The target is an HNH endonuclease family protein from Staphylococcus, possibly a single domain of it. Its site is largely helical, with aromatic and aliphatic side chains bordered by lysines, arginines and acidic residues.

Target sequence: MSDNQTIQYAKQLRISKSDGKKIRYILKTIYDLAFGNEMIVNSNTQYVNLEHILPQNPKEDSTWLKTFDKKTLDDYINSLGNLTLILGKKNSSLGNKEFYEKRVLLKESKISQNHEIADNDSWGKKEIEDRTEYLANKIIQIWKKN

The binder is an 81-residue minibinder, starting from this sequence: QSEETKRQIEEARRKAEDFMRRLRSREGDSSEDSDEAEELAELFLRRAREAKKRGNDELYRPVAPLALAIVLAIMRAMADQ

Modelled complex:
């Protein structure tokens, strides 16, 4: 598969409810191979949970709903670049916290990729699209090394 | 040791190729595909952990392309839905 096809497939991904295991596999594989994040491998007492940075149920008065148009909200919620992994109890979530609140918890995460998410000052369309392409480029880089 | 490493890599390759073939031929049964993707993830992660415990980066490195081939197959299948 060409580099351009990889990027286009990543940009086209929209996550359904049944896709959780597939997305966890995708992110876990990228994180393990690109960043050497061995904490994911050692999860006997902690679960690796899928986290939506732009939350699935934003509060009505949130910055989220001021930033995202309701017509496209679900597309961004379910885009690859809006997803990460967090460690914790089964089905743990950061919920519908504002990004400035999520940043604090992500900065302290043992998953180093979450520190990069927390480095952003805000989390909007650009950040989601940039991260989607970033993850696709990581896949390409790993392919070329191997 | 080297022979066991080669057998483990070939088995992982065969399983990944079989999975990718079935994924391409299936008509949108994402539940079964999701379970198989998780099984393959567990297989690759177990092999990587075993290789690291034994100081055998040679086993870990050949497994990476197989893991990524599954990632790409899943991404394509999801995009084609």
């Amino acid at each position: 598969m060409s580099d351009n096809q990889t990027i286009q497939y990543a940009k086209q991904l929209r996550i359904s409810k049944s896709d959780g295991k597939k997305i966890r596999y995708i992110l876990k594989t990228i994180y393990d191979l690109a960043f050497g994040n061995e904490m994911i491998v050692n999860s006997n007492t902690q679960y690796v949970n899928l986290e939506h940075i732009l939350p699935q149920n934003p509060k009505e008065d949130s910055t989220w709903l001021k930033t995202f148009d309701k017509k496209t909200l679900d597309d961004y919620i379910n885009s690859l670049g809006n997803l990460t992994l967090i460690l914790g109890k089964k089905n743990s979530s950061l919920g519908n916290k504002e990004f400035y609140e999520k940043r604090v918890l992500l900065k302290e995460s043992k998953i180093s990729q979450n520190h990069e998410i927390a480095d952003n000052d805000s989390w909007g369309k650009k950040e989601i699209e940039d991260r989607t392409e970033y993850l696709a480029n990581k896949i390409i880089q790993i392919w070329k090394k191997n | 040791q080297s022979e066991e490493t080669k057998r483990q890599i070939e088995e992982a390759r065969r399983k990944a190729e079989d999975f990718m073939r079935r994924l391409r031929s299936r008509e949108g049964d994402s539940s079964e595909d999701s379970d198989e993707a998780e099984e393959l993830a567990e297989l690759f992660l177990r092999r990587a952990r075993e290789a690291k415990k034994r100081g055998n980066d040679e086993l870990y490195r050949p497994v990476a392309p197989l893991a990524l081939a599954i990632v790409l197959a899943i991404m394509r299948a999801m995009a084609d839905q």

Binder helix 3 lies along the target's Y9, Y25, I139 and W143, while helix 2 passes its K21, R24 and K28. All structures here, and all judgments of whether binding rises, falls or holds, are computed rather than measured. Substituted residues are always the binder's, and the partners they touch are the target's.

We begin with S34G in helix 2, where the serine rests against K21 and K22. Compared with the starting design, it is predicted to enhance affinity. The glycine only grazes those lysines, but the binder's A37 now reaches Y25, so removing the side chain may let the helix settle closer. This becomes the running best.

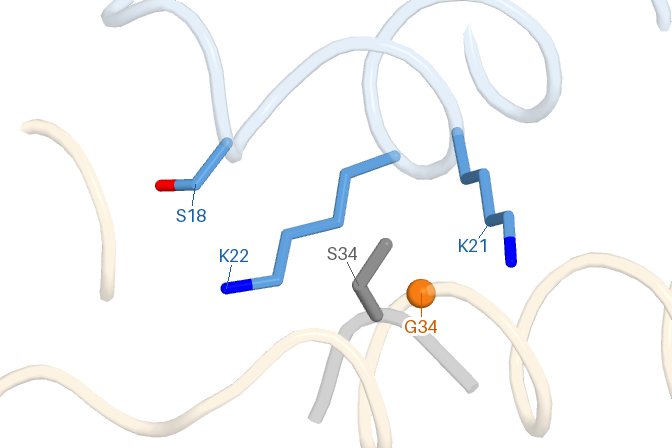
S34G near the target's S18, K21 and K22, with the old side chain gray, the new one orange and target residues blue. These views use one predicted model apiece and draw its polar contacts as dashes; the text follows the consensus of the predictions, so the two can differ.

L72I alters a helix 3 leucine that touches M1 and I139. The modelled hold on the target is essentially unchanged. Isoleucine keeps both partners, as one might expect of an equally hydrophobic isomer, although the binder's R76 loses M1. The running best stays.

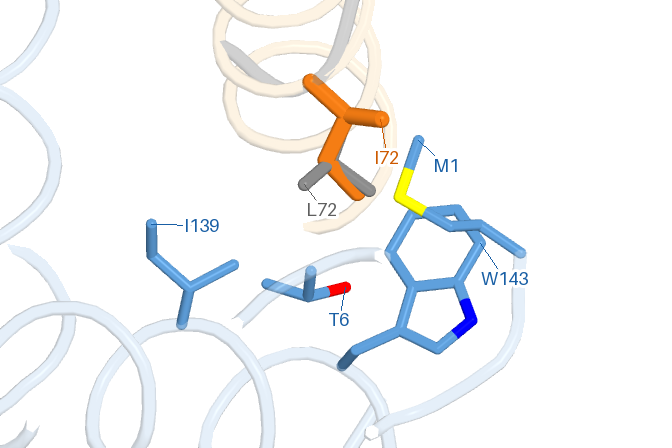
L72I with the target's M1, T6, I139 and W143.

S30E and Q81R arrive together, in helix 2 and at the C-terminus, where neither old residue has a steady partner. Predicted affinity is higher. R81 forms a salt bridge with D19 and a hydrogen bond to the R14 backbone, despite the like charge of K22 nearby, while E30 brushes K22. The added polar contacts probably help, though neither substitution is tested alone. Both are carried forward.

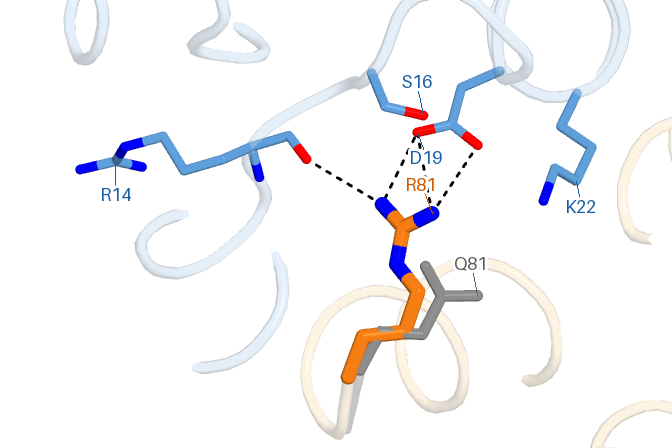
Q81R with the target's R14, S16, D19 and K22.

L72R and M75R replace the leucine against M1, I139 and W143 and the methionine against Y9, A10, L13 and I139. The calculation suggests far poorer binding, and the binder can no longer be placed reliably. Burying charges in this hydrophobic patch is the likely cost, though either arginine could be responsible. Both are discarded.

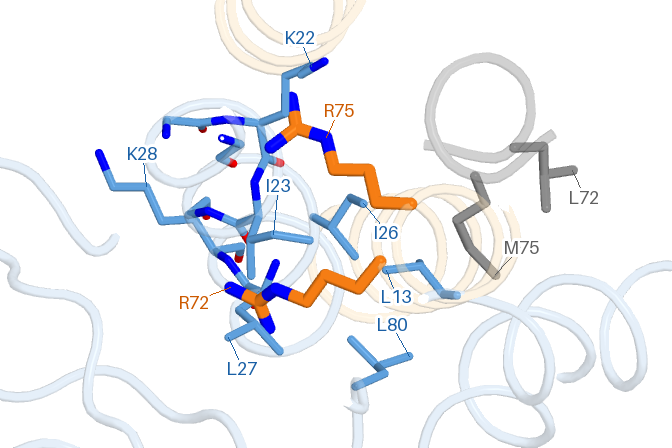
M75R and L72R, laid onto the earlier design's pose, with target residues including L13, K22, I23 and I26.

P65G replaces a helix 3 proline that contacts N146. This variant gives a large predicted gain in affinity. Glycine itself just skims W143, but the binder's L45 gains T29 and L33 and its M78 gains K22, while its L68 loses I139. I suspect that removing the rigid ring lets both helices reseat. It becomes the running best.

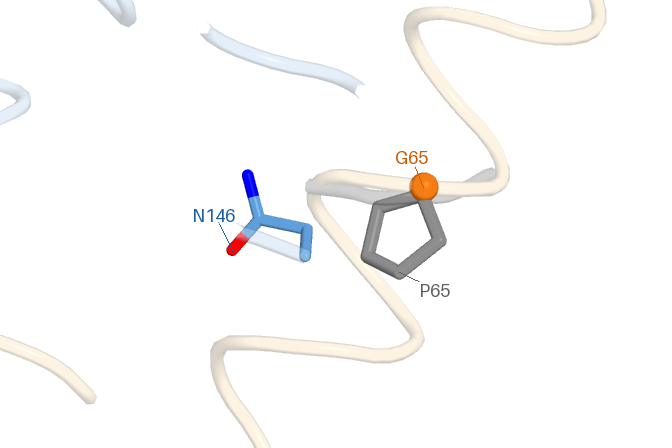
P65G beside the target's N146.

E30D comes with A67Y. By now E30 touches S18 and pairs with K22, close to the like-charged D19, while A67 makes a backbone hydrogen bond to Y25. With both introduced, the binder is predicted to be much weaker. The shorter aspartate hardly reaches K22. Y67 keeps the hydrogen bond, but the binder's L45 loses K28, T29 and L33. A broken salt bridge and a bulky ring could each contribute, and neither substitution is kept.

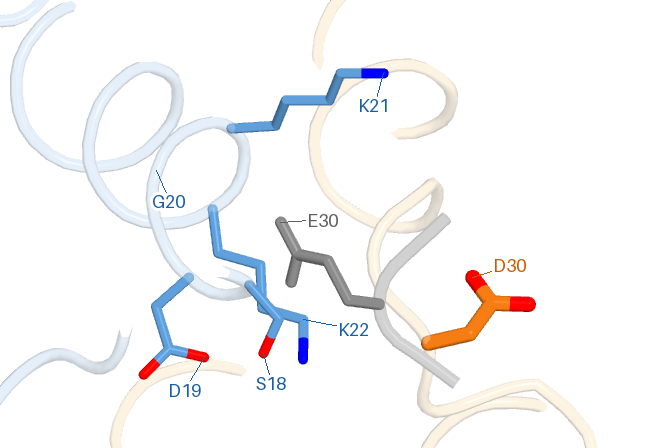
E30D with the target's S18, D19, K21 and K22.

A67R changes that same alanine, with its backbone bond to Y25, on its own. It is predicted to reduce affinity. Arginine preserves the bond, pairs with D32 and touches L33, yet the binder's L45 loses K28, T29 and D32. The long side chain seems to displace packing worth more than its salt bridge, so alanine stays.

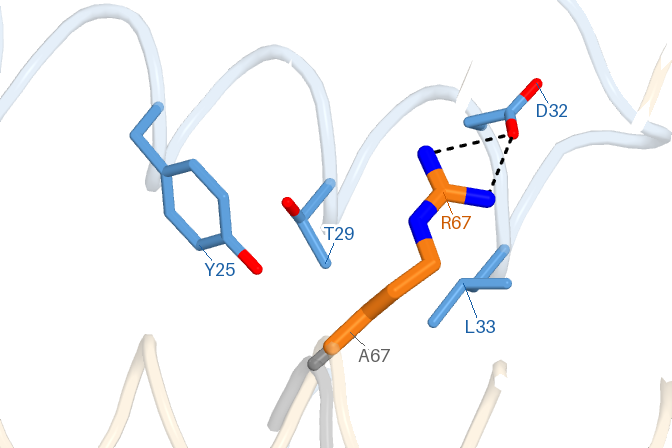
A67R with the target's Y25, T29, D32 and L33.

S31E is paired with L72I; the serine has no steady partner, and the leucine now touches M1 and W143. The modelled hold tightens. E31 forms a salt bridge with K21, I72 adds I139 to the leucine's partners, and the binder's V71 also gains I139. L72I was neutral earlier, which hints at the glutamate, but the background has since changed and the credit cannot be assigned. The pair enters the running best.

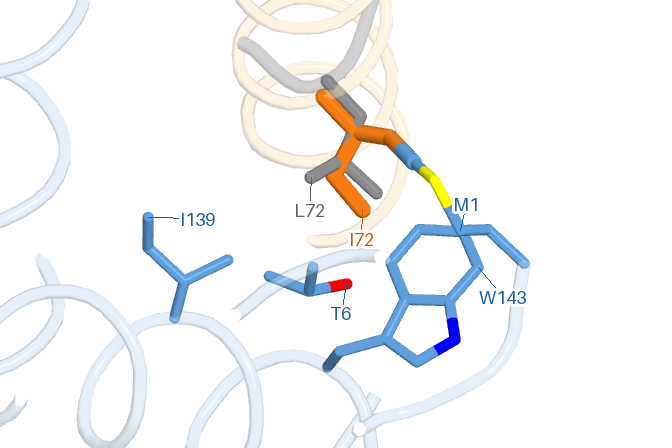
L72I with the target's M1, T6, I139 and W143.

L45A shortens a helix 2 leucine that spans K28, T29, D32, L33 and I40. Affinity is expected to be lower. Alanine makes only glancing contact with D32, and the salt bridges from binder E38 to K28 and binder R49 to D32 disappear. The leucine apparently both fills this surface and positions its neighbours, and it is retained.

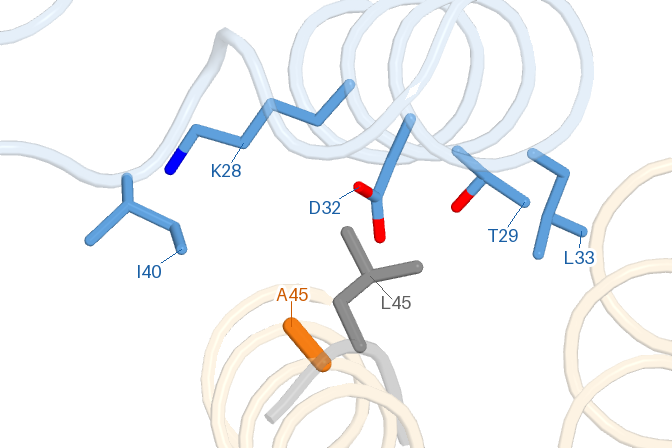
L45A with the target's K28, T29, D32, L33 and I40.

A69S and R76P both fall in helix 3, where the alanine touches W143 and the arginine lies against Y9 and hydrogen-bonds to it. The prediction is far poorer binding, with no trustworthy placement of the binder. Proline lacks the amide hydrogen a helix needs, making it the natural suspect, but a hydroxyl beside W143 may also cost something. Neither is carried forward.

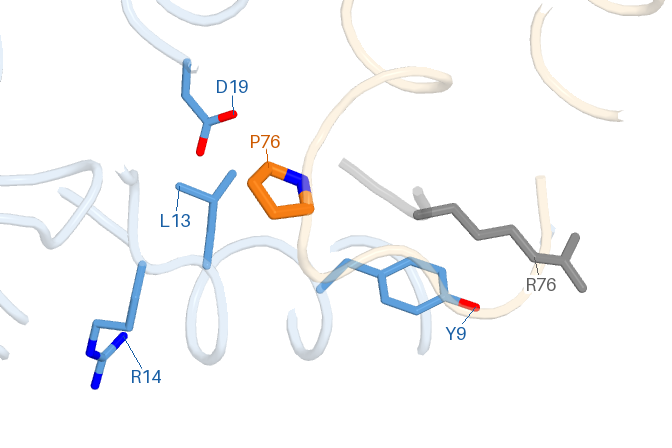
R76P, laid onto the earlier design's pose, with the target's Y9, L13, R14 and D19.

A67Q returns to the alanine whose backbone bonds to Y25. The result is a predicted loss of affinity. Glutamine keeps the bond and reaches L33, but the binder's L45 loses T29 and L33, and its E38 loses K28. Every larger residue tried here, charged or not, accompanies lost L45 contacts, which points to crowding. Alanine remains.

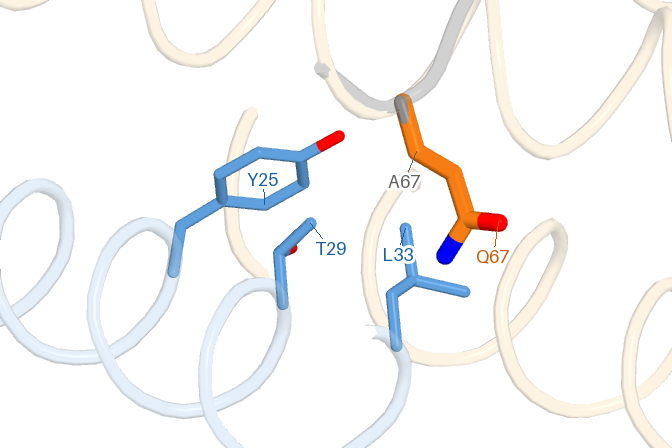
A67Q with the target's Y25, T29 and L33.

E42W replaces a helix 2 glutamate that only grazes I40. The binder is predicted to be neither tighter nor weaker. Tryptophan does settle against I40, and the contacts do not explain why this brings no clear benefit. The running best is unchanged.

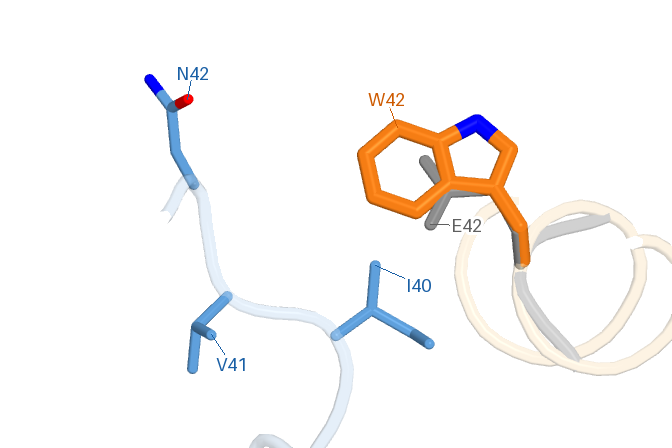
E42W with the target's I40, V41 and N42.

L45T revisits the leucine lying across K28, T29, D32, L33 and I40. It is predicted to reduce affinity. Threonine keeps only D32, and although the binder's R49 picks up V41, its E38 loses the K28 salt bridge. Like alanine, threonine is probably too short to cover the patch, and it is dropped.

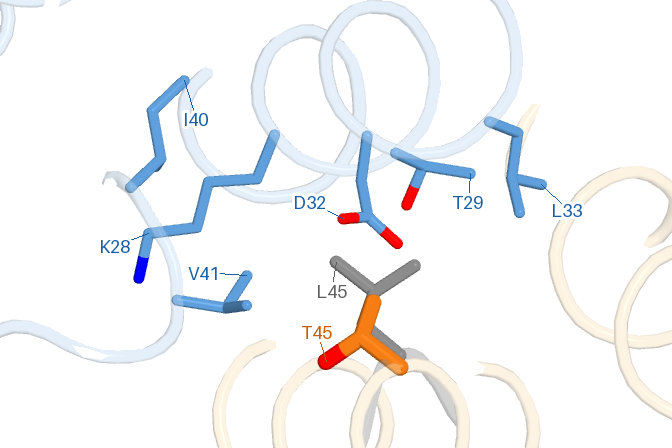
L45T with the target's K28, T29, D32, L33, I40 and V41.

I74M and A79F change an isoleucine against K22, Y25 and I26 and an alanine against Y9. The modelled hold loosens. F79 adds Q12, but M74 gives up I26, and amid other shifts helix 2 loses contacts with K22, K28 and I40. Either substitution might disturb the fit, and neither is kept.

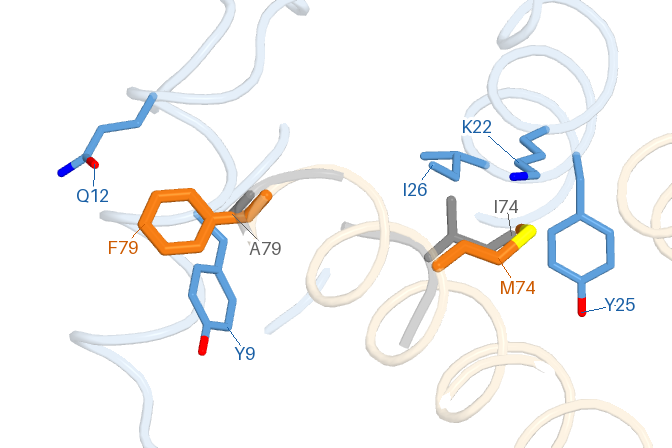
I74M and A79F with the target's Y9, Q12, K22, Y25 and I26.

L68Y alters the helix 3 leucine on I142 and W143. Predicted affinity is lower. Tyrosine adds I139, but the binder's A69 and I72 both lose W143, and its A64 loses L33. The ring seems to gain its own contact at its neighbours' expense, so leucine stays.

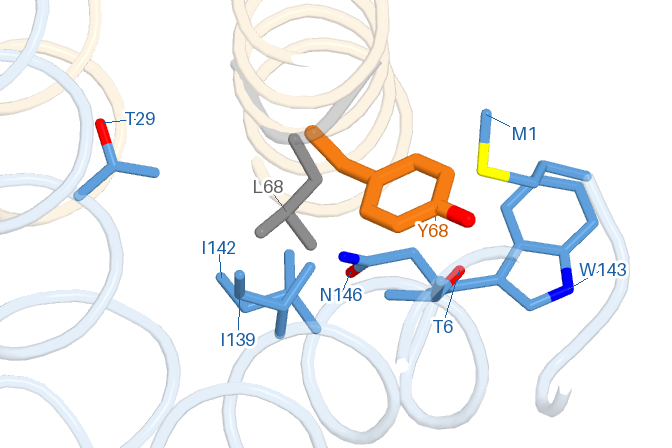
L68Y with target residues including I139, I142 and W143.

L45I and L68D replace the leucine spanning K28, T29, D32, L33 and I40 and the one on I142 and W143. The calculation suggests poorer binding. I45 retains only K28 and D32. D68 adds I139 and a hydrogen bond to the W143 backbone, but as with tyrosine, the binder's A64 loses L33 and its I72 loses W143. Altered branching at 45 and a charge among hydrophobic residues at 68 are both plausible costs, and the pair is set aside.

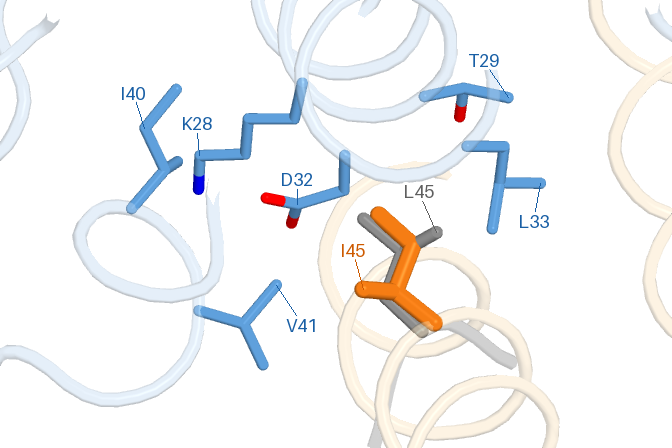
L45I with the target's K28, T29, D32, L33, I40 and V41.

The best design overall carries S30E, S31E, S34G, P65G, L72I and Q81R. It is predicted to bind far better than the start, with a confidently modelled interface.

Final sequence: QSEETKRQIEEARRKAEDFMRRLRSREGDEEEDGDEAEELAELFLRRAREAKKRGNDELYRPVAGLALAIVIAIMRAMADR

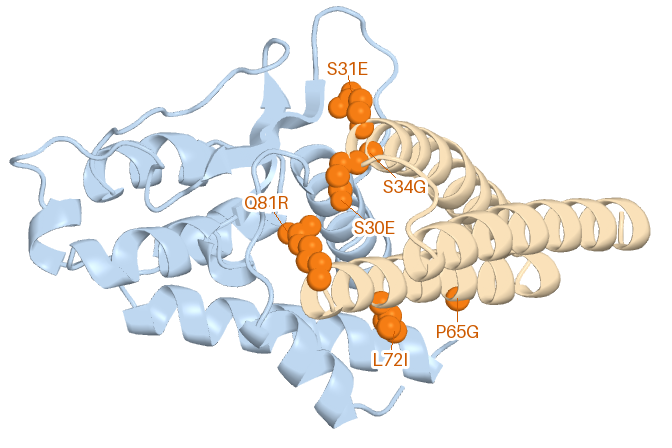
The final complex, with the target pale blue, the binder pale orange and side chains that differ from the start as orange spheres.

For this target, the predictions favor a hydrophobic face on binder helix 3. L68, A69 and leucine or isoleucine at 72 cover the target's W143 region; I70, V71 and I74 meet its Y25; and M75, M78 and A79 lie along its Y9 and L13 region. On helix 2, leucine at 45 outperforms the shorter alanine and threonine. Small residues are favored nearby, with glycine at 34 and 65 and alanine at 67. Around the edge, the favored variants bring complementary charges: binder glutamates at 30 and 31 for the target's K22 and K21, and arginine at 81 for its D19.

The predictions argue against enlarging binder residue 67 or 68, shortening 45 and, less certainly because these came in pairs, putting charge into the hydrophobic face or proline at 76. A new contact appears to be worth little if it displaces the packing around it.